Changing a nanobody against a ribonuclease P protein

The target is the protein component of ribonuclease P, the enzyme that trims precursor tRNAs, from Synechococcales.

Target sequence: MVLPASMRLRGHRCFDHLHRRGKRYYGTWMVLRKAPSNAKLLRRDIHGLLTQTQPHSCRIAVVISGKVHKRAVVRNRLRRLLHDHLRLRFEARSTHSDVWLLISLRPGADADEANLLEECDRLLEEAGLQP

The site combines a strand and loop (K23 to W29), a charged helix (including N115, E118, R122, E125 and E126), and loop residues such as R106 and Q130. The binder is a 123-residue nanobody.

Starting sequence: EVQLVESGGGLVQPGRSLTLSCAASGFTSPPLQMGWYRQAPGKQRELVAAIVLEYINYADSVKGRFTISRDNAKNSIYLQMNSLRPEDTALYYCAITAPLPGSGRGGPAYRYWGQGTQVTVSS

Folding the sequences together gives this model.
């Protein structure tokens, strides 16, 4: 299960923006960064349209470094878990979200998947992104 | 059994200060997160301030005016509220996320809530 392209945050300019200007919400197993969408930072495709799809949609990236876990299979499992969770939460409400999210996992995030998802929801609530 | 008891709320004039306290008992594992939340009538509960490991999250509306702190020896957390405004009027809740007693570090963690203490800021 994958995050749809319309919900993916991509590109160094977007990540850099969230690292520099995003509001940070710290958890035990992740840090959530949130910023308003900024279409000027999105990549244009050869038709100029794909970077401006769906106004008011949420764009999300989940970052998992080797410091979180050395095995790529584990990192990929955690990424899919969070992508599925976030897709289900925001896809049904896509008409009301106009934000970019960057979720960076911290060491220990692989220990209990239910704790990871509960913290994700708690940080979203703290960031004003109520279900 | 885990219990959280808030105190220190009251009626104060704008511009004044209050200190809220939360006494925690029944925890056998170190808390992962400790914080204050508030809910005004007709509004959703919102973050005020939370301590997570070595980090602190503040709501933008209180940053610079409110300070969260803790006293590990007394198992208590505090919220110093300065320069109070009418929009700070709310029921203030203490919350702690901690592993279940007897579970390991990787075991399930639960969020516990106090009963709340009312803060009213008006002339």

Every structure and binding effect here is computed, not measured. Numbering is sequential along each chain and follows no antibody scheme. All changes are in the binder, and each variant is made from the baseline, the best design so far.

1. Q: What follows from I to T at position 56 and P to R at position 99? I56 grazes target Y26, and P99 has no steady partner. A: Predicted affinity increases, and both changes enter the baseline. T56 still grazes Y26, R99 brushes target W29, and binder V52 gains packing against target T28, while binder Y37 loses its packing against target E126. These small shifts do not show which change helps.

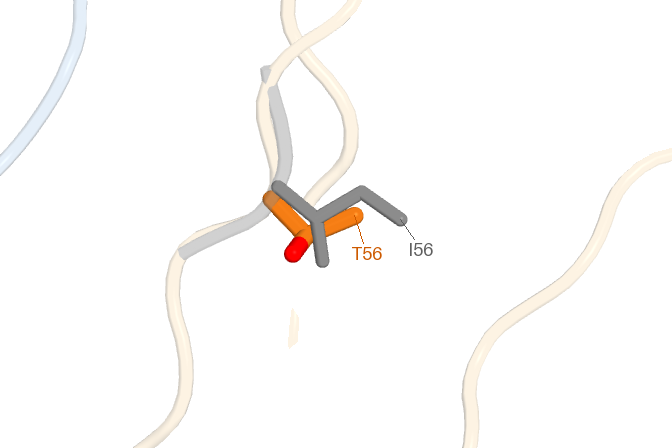
I to T at position 56, with the old side chain gray and the new orange; target residues, blue in other close-ups, are too distant to be drawn. In every panel, a dashed line is a polar contact in that particular model; the text follows the consensus of the predictions, so the two can differ.

2. Q: Binder Y55 rests against target Y26, and binder R111 against the like-charged target R122. How do Y to V at position 55 and R to E at position 111 fare? A: The variant is a far poorer predicted binder, with no reliable pose. Glutamate might seem a better neighbor for R122, but losing the aromatic ring, the arginine's packing or both may outweigh that.

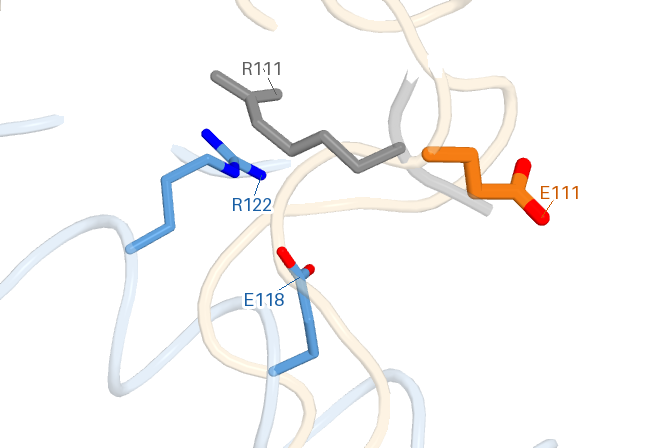
R to E at position 111, overlaid on the baseline pose, with target E118 and R122.

3. Q: What about L to G at position 32 and T to N at position 56? L32 lies against target W29, and T56 grazes target Y26. A: Predicted affinity decreases. G32 only brushes target T28, while N56 keeps the light Y26 contact. Binder Q44 gains a hydrogen bond to target Q130, and binder V52 loses its T28 packing. Removing the tryptophan's hydrophobic partner is the likely cost.

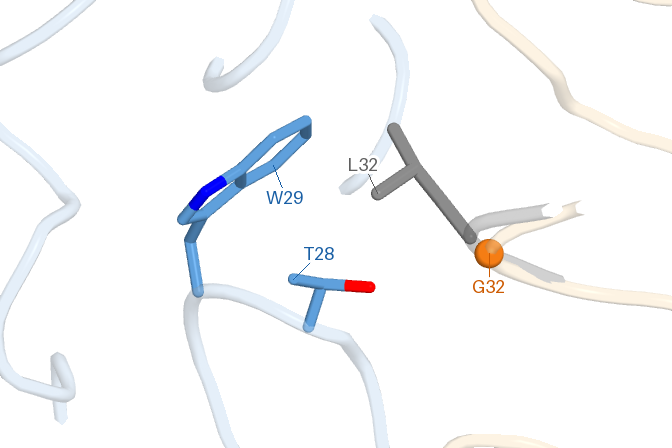
L to G at position 32, with target T28 and W29.

4. Q: Binder T56 skims target Y26, and binder R111 leans on target R122. What do T to H at position 56 and R to W at position 111 do? A: Predicted affinity decreases sharply, and the binder cannot be placed with confidence. A rigid tryptophan may fit poorly where flexible arginine lay, though the histidine could also contribute.

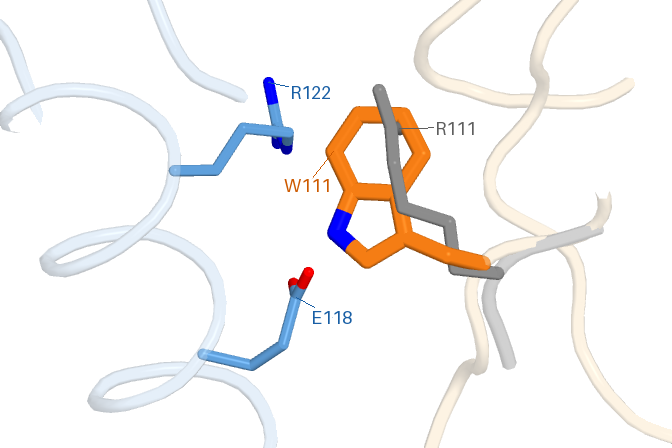
R to W at position 111, overlaid on the baseline pose, with target E118 and R122.

5. Q: Binder L53 lightly touches target T28 and R106. What is the effect of L to E at position 53? A: Predicted affinity is about unchanged, so the baseline stays. E53 forms a salt bridge with R106, while binder V52 loses its T28 packing. The two may offset each other, or the bridge may only repay the cost of drawing charges away from water.

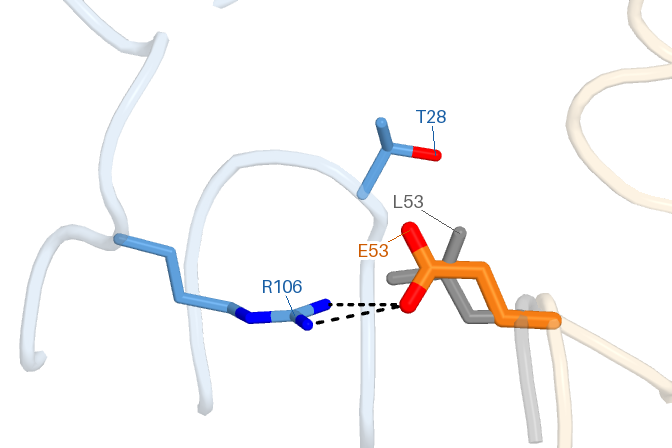
L to E at position 53, with target T28 and R106.

6. Q: How do A to V at position 50 and G to I at position 106 fare? A50 just reaches target E126, and G106 skims target A111 and D112. A: This is a much poorer predicted binder, and its pose is uncertain. Branched side chains may crowd the interface, or the CDR3 loop may need glycine's flexibility.

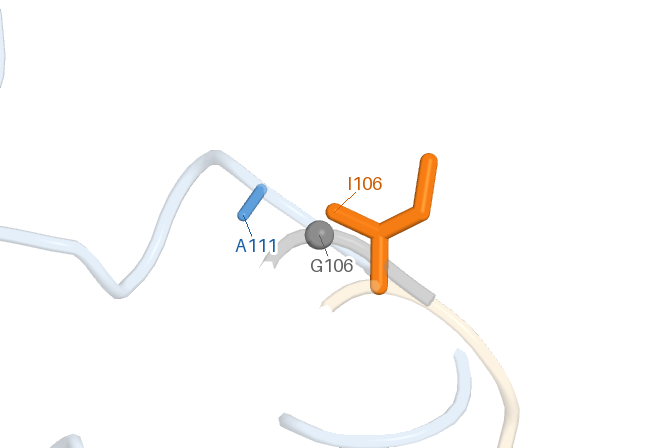
G to I at position 106, with target A111.

7. Q: Binder Q33 sits against target R122, and binder T56 grazes target Y26. What comes of Q to R at position 33 and T to I at position 56? A: Predicted affinity decreases greatly, and no dependable pose emerges. The starting design accommodates I56, so suspicion falls on R33, which would bring extra length and positive charge next to R122.

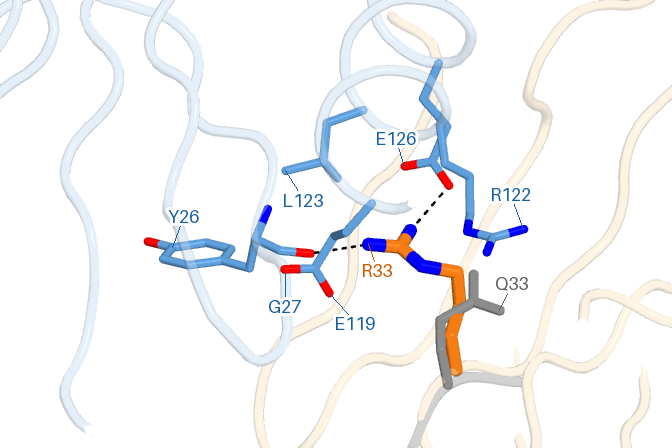
Q to R at position 33, with target residues including Y26, R122 and E126.

8. Q: What happens with Y to E at position 58 and T to H at position 97? Y58 has a backbone hydrogen bond with target K23, and T97 brushes target R122. A: The result is a better predicted binder and the new baseline. E58 keeps the backbone bond, and H97 lightly touches target E118 and R122. Binder R111 gains a salt bridge to target E125 and binder Y37 again nestles against target E126, though binder V52 loses its packing on target T28. A closer fit along the helix may explain the gain, but neither change is tested alone.

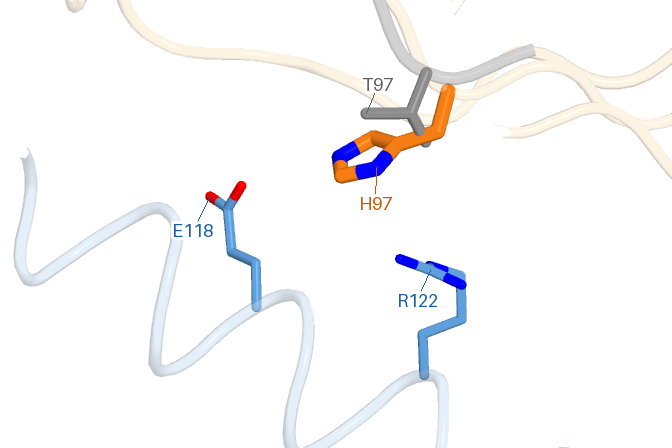
T to H at position 97, with target E118 and R122.

9. Q: Binder L32 rests on target W29, and binder A59 brushes target K23. Binder N57 lies against target Y25 and Y26, hydrogen bonding to the Y26 backbone and to target E126. What do L to M at position 32, N to F at position 57 and A to Y at position 59 do? A: Predicted affinity decreases steeply, leaving no trustworthy pose. Phenylalanine cannot make asparagine's side-chain hydrogen bonds, a plausible cause, although the other changes may add to it.

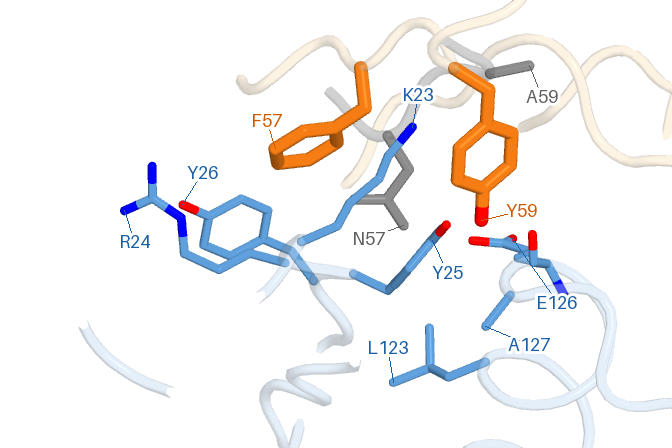
N to F at position 57 and A to Y at position 59, overlaid on the baseline pose, with target residues including K23, Y25, Y26 and E126.

10. Q: How do Q to R at position 33, L to E at position 53 and G to R at position 104 fare together? Q33 now hydrogen bonds to target E126 while resting on target R122, L53 grazes target T28 and R106, and G104 has no lasting contact. A: They give a far poorer predicted binder that cannot be reliably placed. E53 was neutral earlier, which points to the arginines, especially R33, already part of one large loss.

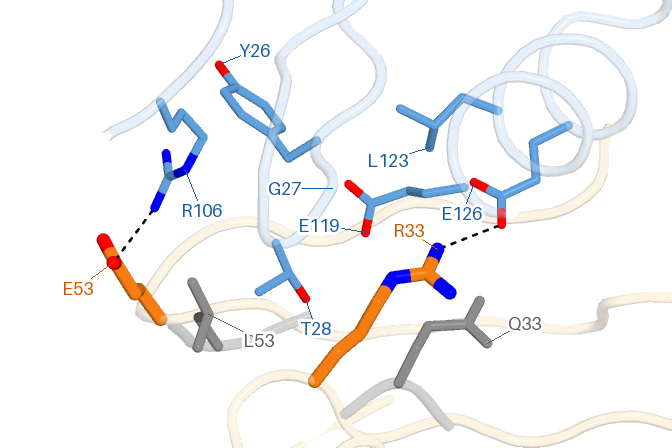
Q to R at position 33 and L to E at position 53, with target residues including T28, R106 and E126.

11. Q: Binder N57 links target Y25 and Y26 to target E126, while binder P108 skims target D112 and N115. What follows from N to R at position 57 and P to H at position 108? A: Predicted affinity decreases greatly. The binder adopts a different pose, with R57 brushing target R77, D110, A111 and E113, and H108 brushing target E118. Arginine is probably too long for the asparagine's niche, though H108 may share responsibility.

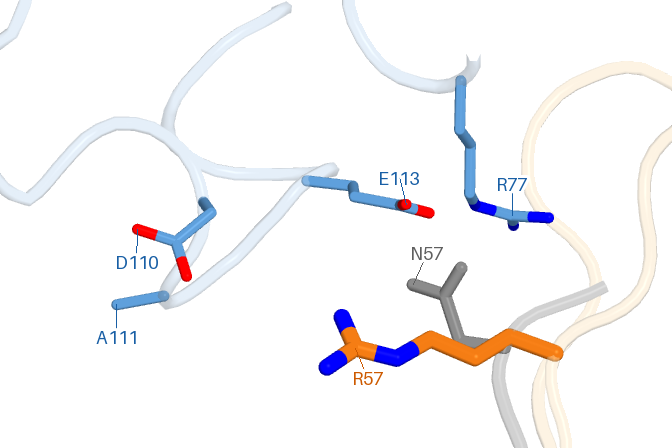
N to R at position 57, with the baseline binder overlaid on the new pose near target R77, D110, A111 and E113.

12. Q: What about Y to V at position 55 with N to F at position 57? Both old residues lie against target Y26, and N57 also contacts target Y25 and makes its two hydrogen bonds. A: The variant is a much poorer predicted binder with no convincing pose. It probably gives up both aromatic packing and polar anchoring around Y26.

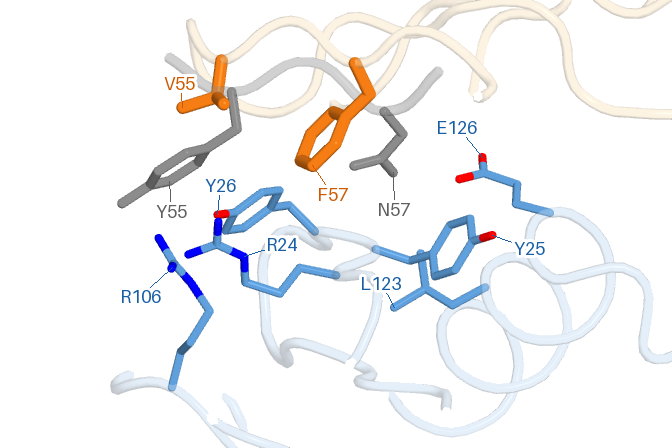
Y to V at position 55 and N to F at position 57, overlaid on the baseline pose, with target residues including Y25, Y26 and E126.

13. Q: Binder S29, in CDR1, has no steady contact with the target. What does S to F at position 29 do? A: Predicted affinity increases, and F29 joins the baseline. It has no steady target contact either, so the contacts do not explain the gain. An effect on loop shape is one possibility.

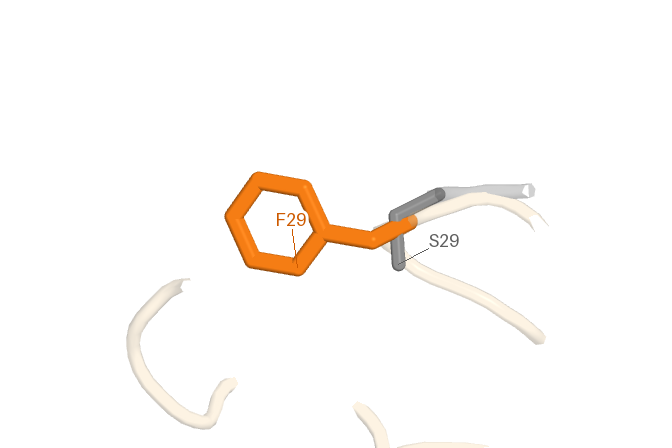
S to F at position 29, with no target residue near enough to draw.

14. Q: Binder V52 lies against target Y26 and G27, and binder R111 rests on target R122 while pairing with target E125. What comes of V to N at position 52 and R to E at position 111? A: A large decrease in predicted affinity follows, and the pose is unresolved. Glutamate would likely repel E125, and polar asparagine may suit valine's packing site poorly.

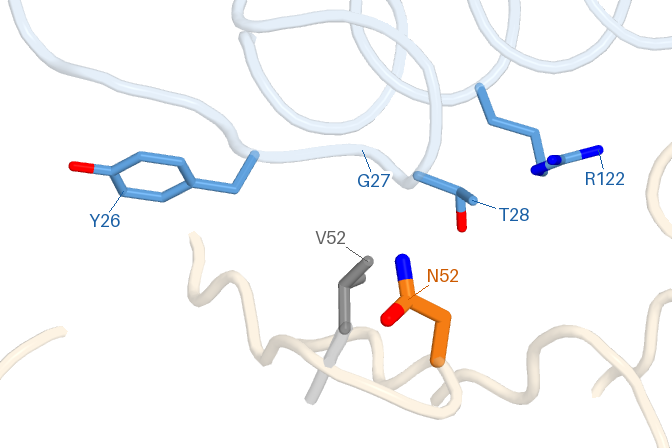
V to N at position 52, with target Y26, G27, T28 and R122.

15. Q: How do A to T at position 59, R to K at position 99 and P to N at position 108 fare? The old residues lightly touch target K23, W29 and N115, respectively. A: This is a poorer predicted binder. T59 has no steady contact, K99 brushes N115, and N108 skims target D112, A114 and N115, while binder H97 gains packing against target R122. The contacts offer no clear cause, though losing proline may loosen CDR3.

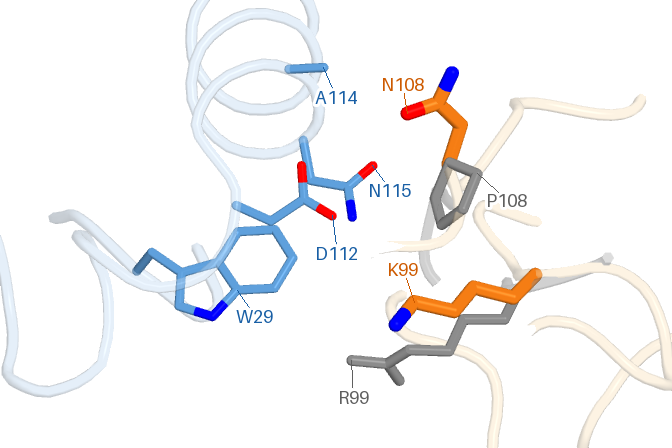
R to K at position 99 and P to N at position 108, with target W29, D112, A114 and N115.

16. Q: Binder R111 lies along target R122 and forms a salt bridge with target E125. What is the effect of R to I at position 111? A: Predicted affinity decreases sharply. I111 loses the bridge and scarcely reaches R122. Binder R45 also loses its backbone hydrogen bond with target Q130, although binder Q33 gains a hydrogen bond to R122. This single change suggests that arginine's reach and charge matter, consistent with the losses in variants carrying E or W here.

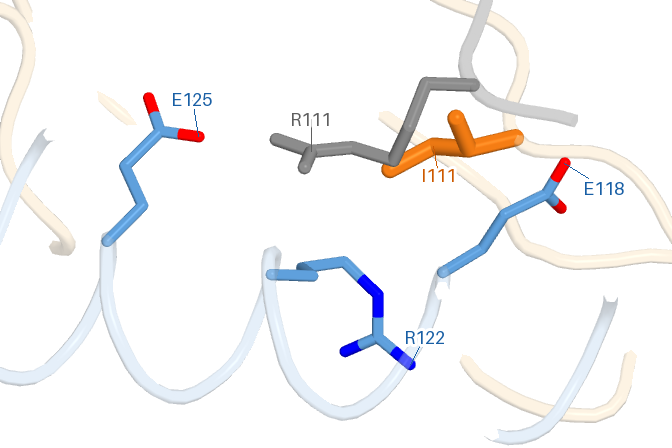
R to I at position 111, with target E118, R122 and E125.

17. Q: What happens with L to E at position 53, T to I at position 56 and A to V at position 98? L53 grazes target T28 and R106, T56 grazes target Y26, and A98 has no steady partner. A: Predicted affinity increases, and all three enter the baseline. E53 forms a salt bridge with R106, I56 still grazes Y26, and V98 makes no lasting contact. That bridge brought no gain on an earlier baseline, so the benefit may depend on the other changes or the newer background.

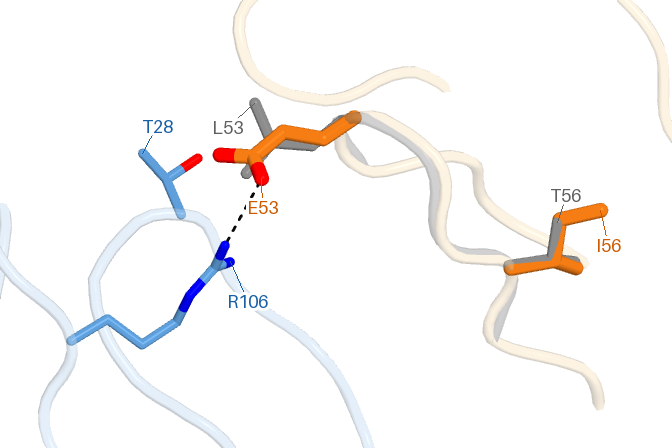
L to E at position 53 and T to I at position 56, with target T28 and R106.

18. Q: Binder N57 sits against target Y25 and Y26, bonding to the Y26 backbone and target E126. What does N to Y at position 57 do? A: It yields a far poorer predicted binder with no reliable pose. As with F and R, the larger side chain probably cannot reproduce asparagine's compact link between strand and helix, and here no other change shares the blame.

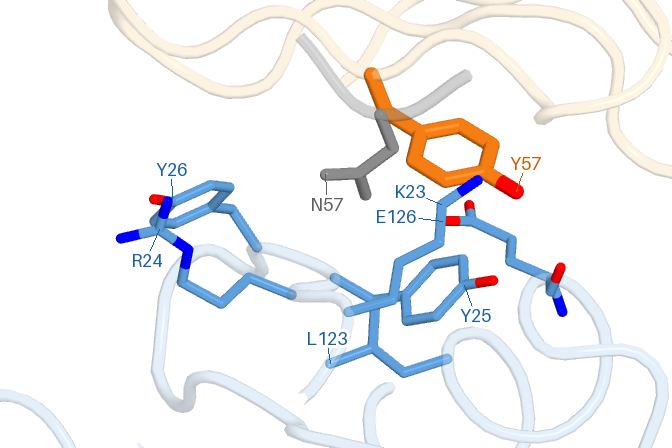
N to Y at position 57, overlaid on the baseline pose, with target residues including Y25, Y26 and E126.

The best design overall is variant 17, a far better predicted binder than the start, with a confidently modelled interface. It carries F29, E53, E58, H97, V98 and R99, and position 56 is back to isoleucine.

Final sequence: EVQLVESGGGLVQPGRSLTLSCAASGFTFPPLQMGWYRQAPGKQRELVAAIVEEYINEADSVKGRFTISRDNAKNSIYLQMNSLRPEDTALYYCAIHVRLPGSGRGGPAYRYWGQGTQVTVSS

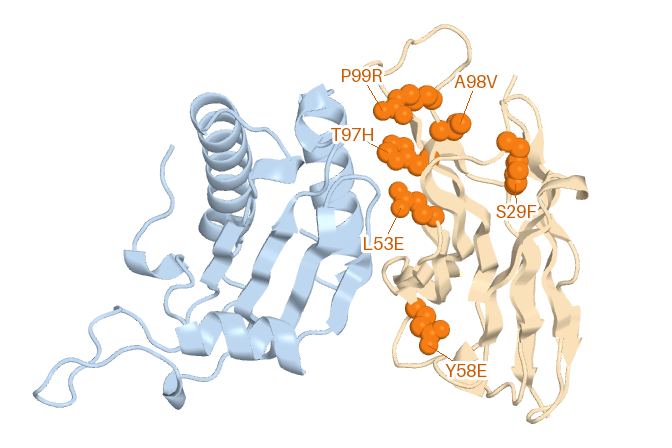
The final complex, with the target pale blue, the binder pale orange and side chains that differ from the start as orange spheres.

The predictions most clearly favor a binder with compact, polar N57, joining target Y26 and E126, and long, positive R111, reaching target R122 and E125. F29 also helps, for reasons the contacts leave open. Variants with several changes suggest keeping hydrophobic L32 against target W29, V52 and aromatic Y55 by target G27 and Y26, and neutral Q33 beside target R122.

In the final model, binder E53, D60 and R45 pair with opposite charges on target R106, K23 and E125, respectively, and binder H97 rests on target W29 and hydrogen bonds to target E118. Binder Y37 and L47 meet target E126, binder Q44 meets target Q130, and binder G107 and A109 make backbone hydrogen bonds with target N115, though these five positions were never varied.

The predictions argue against large side chains at binder position 57 and against replacing R111. More tentatively, they disfavor arginine at position 33, glycine at position 32, and enlarging positions 50 and 106 together.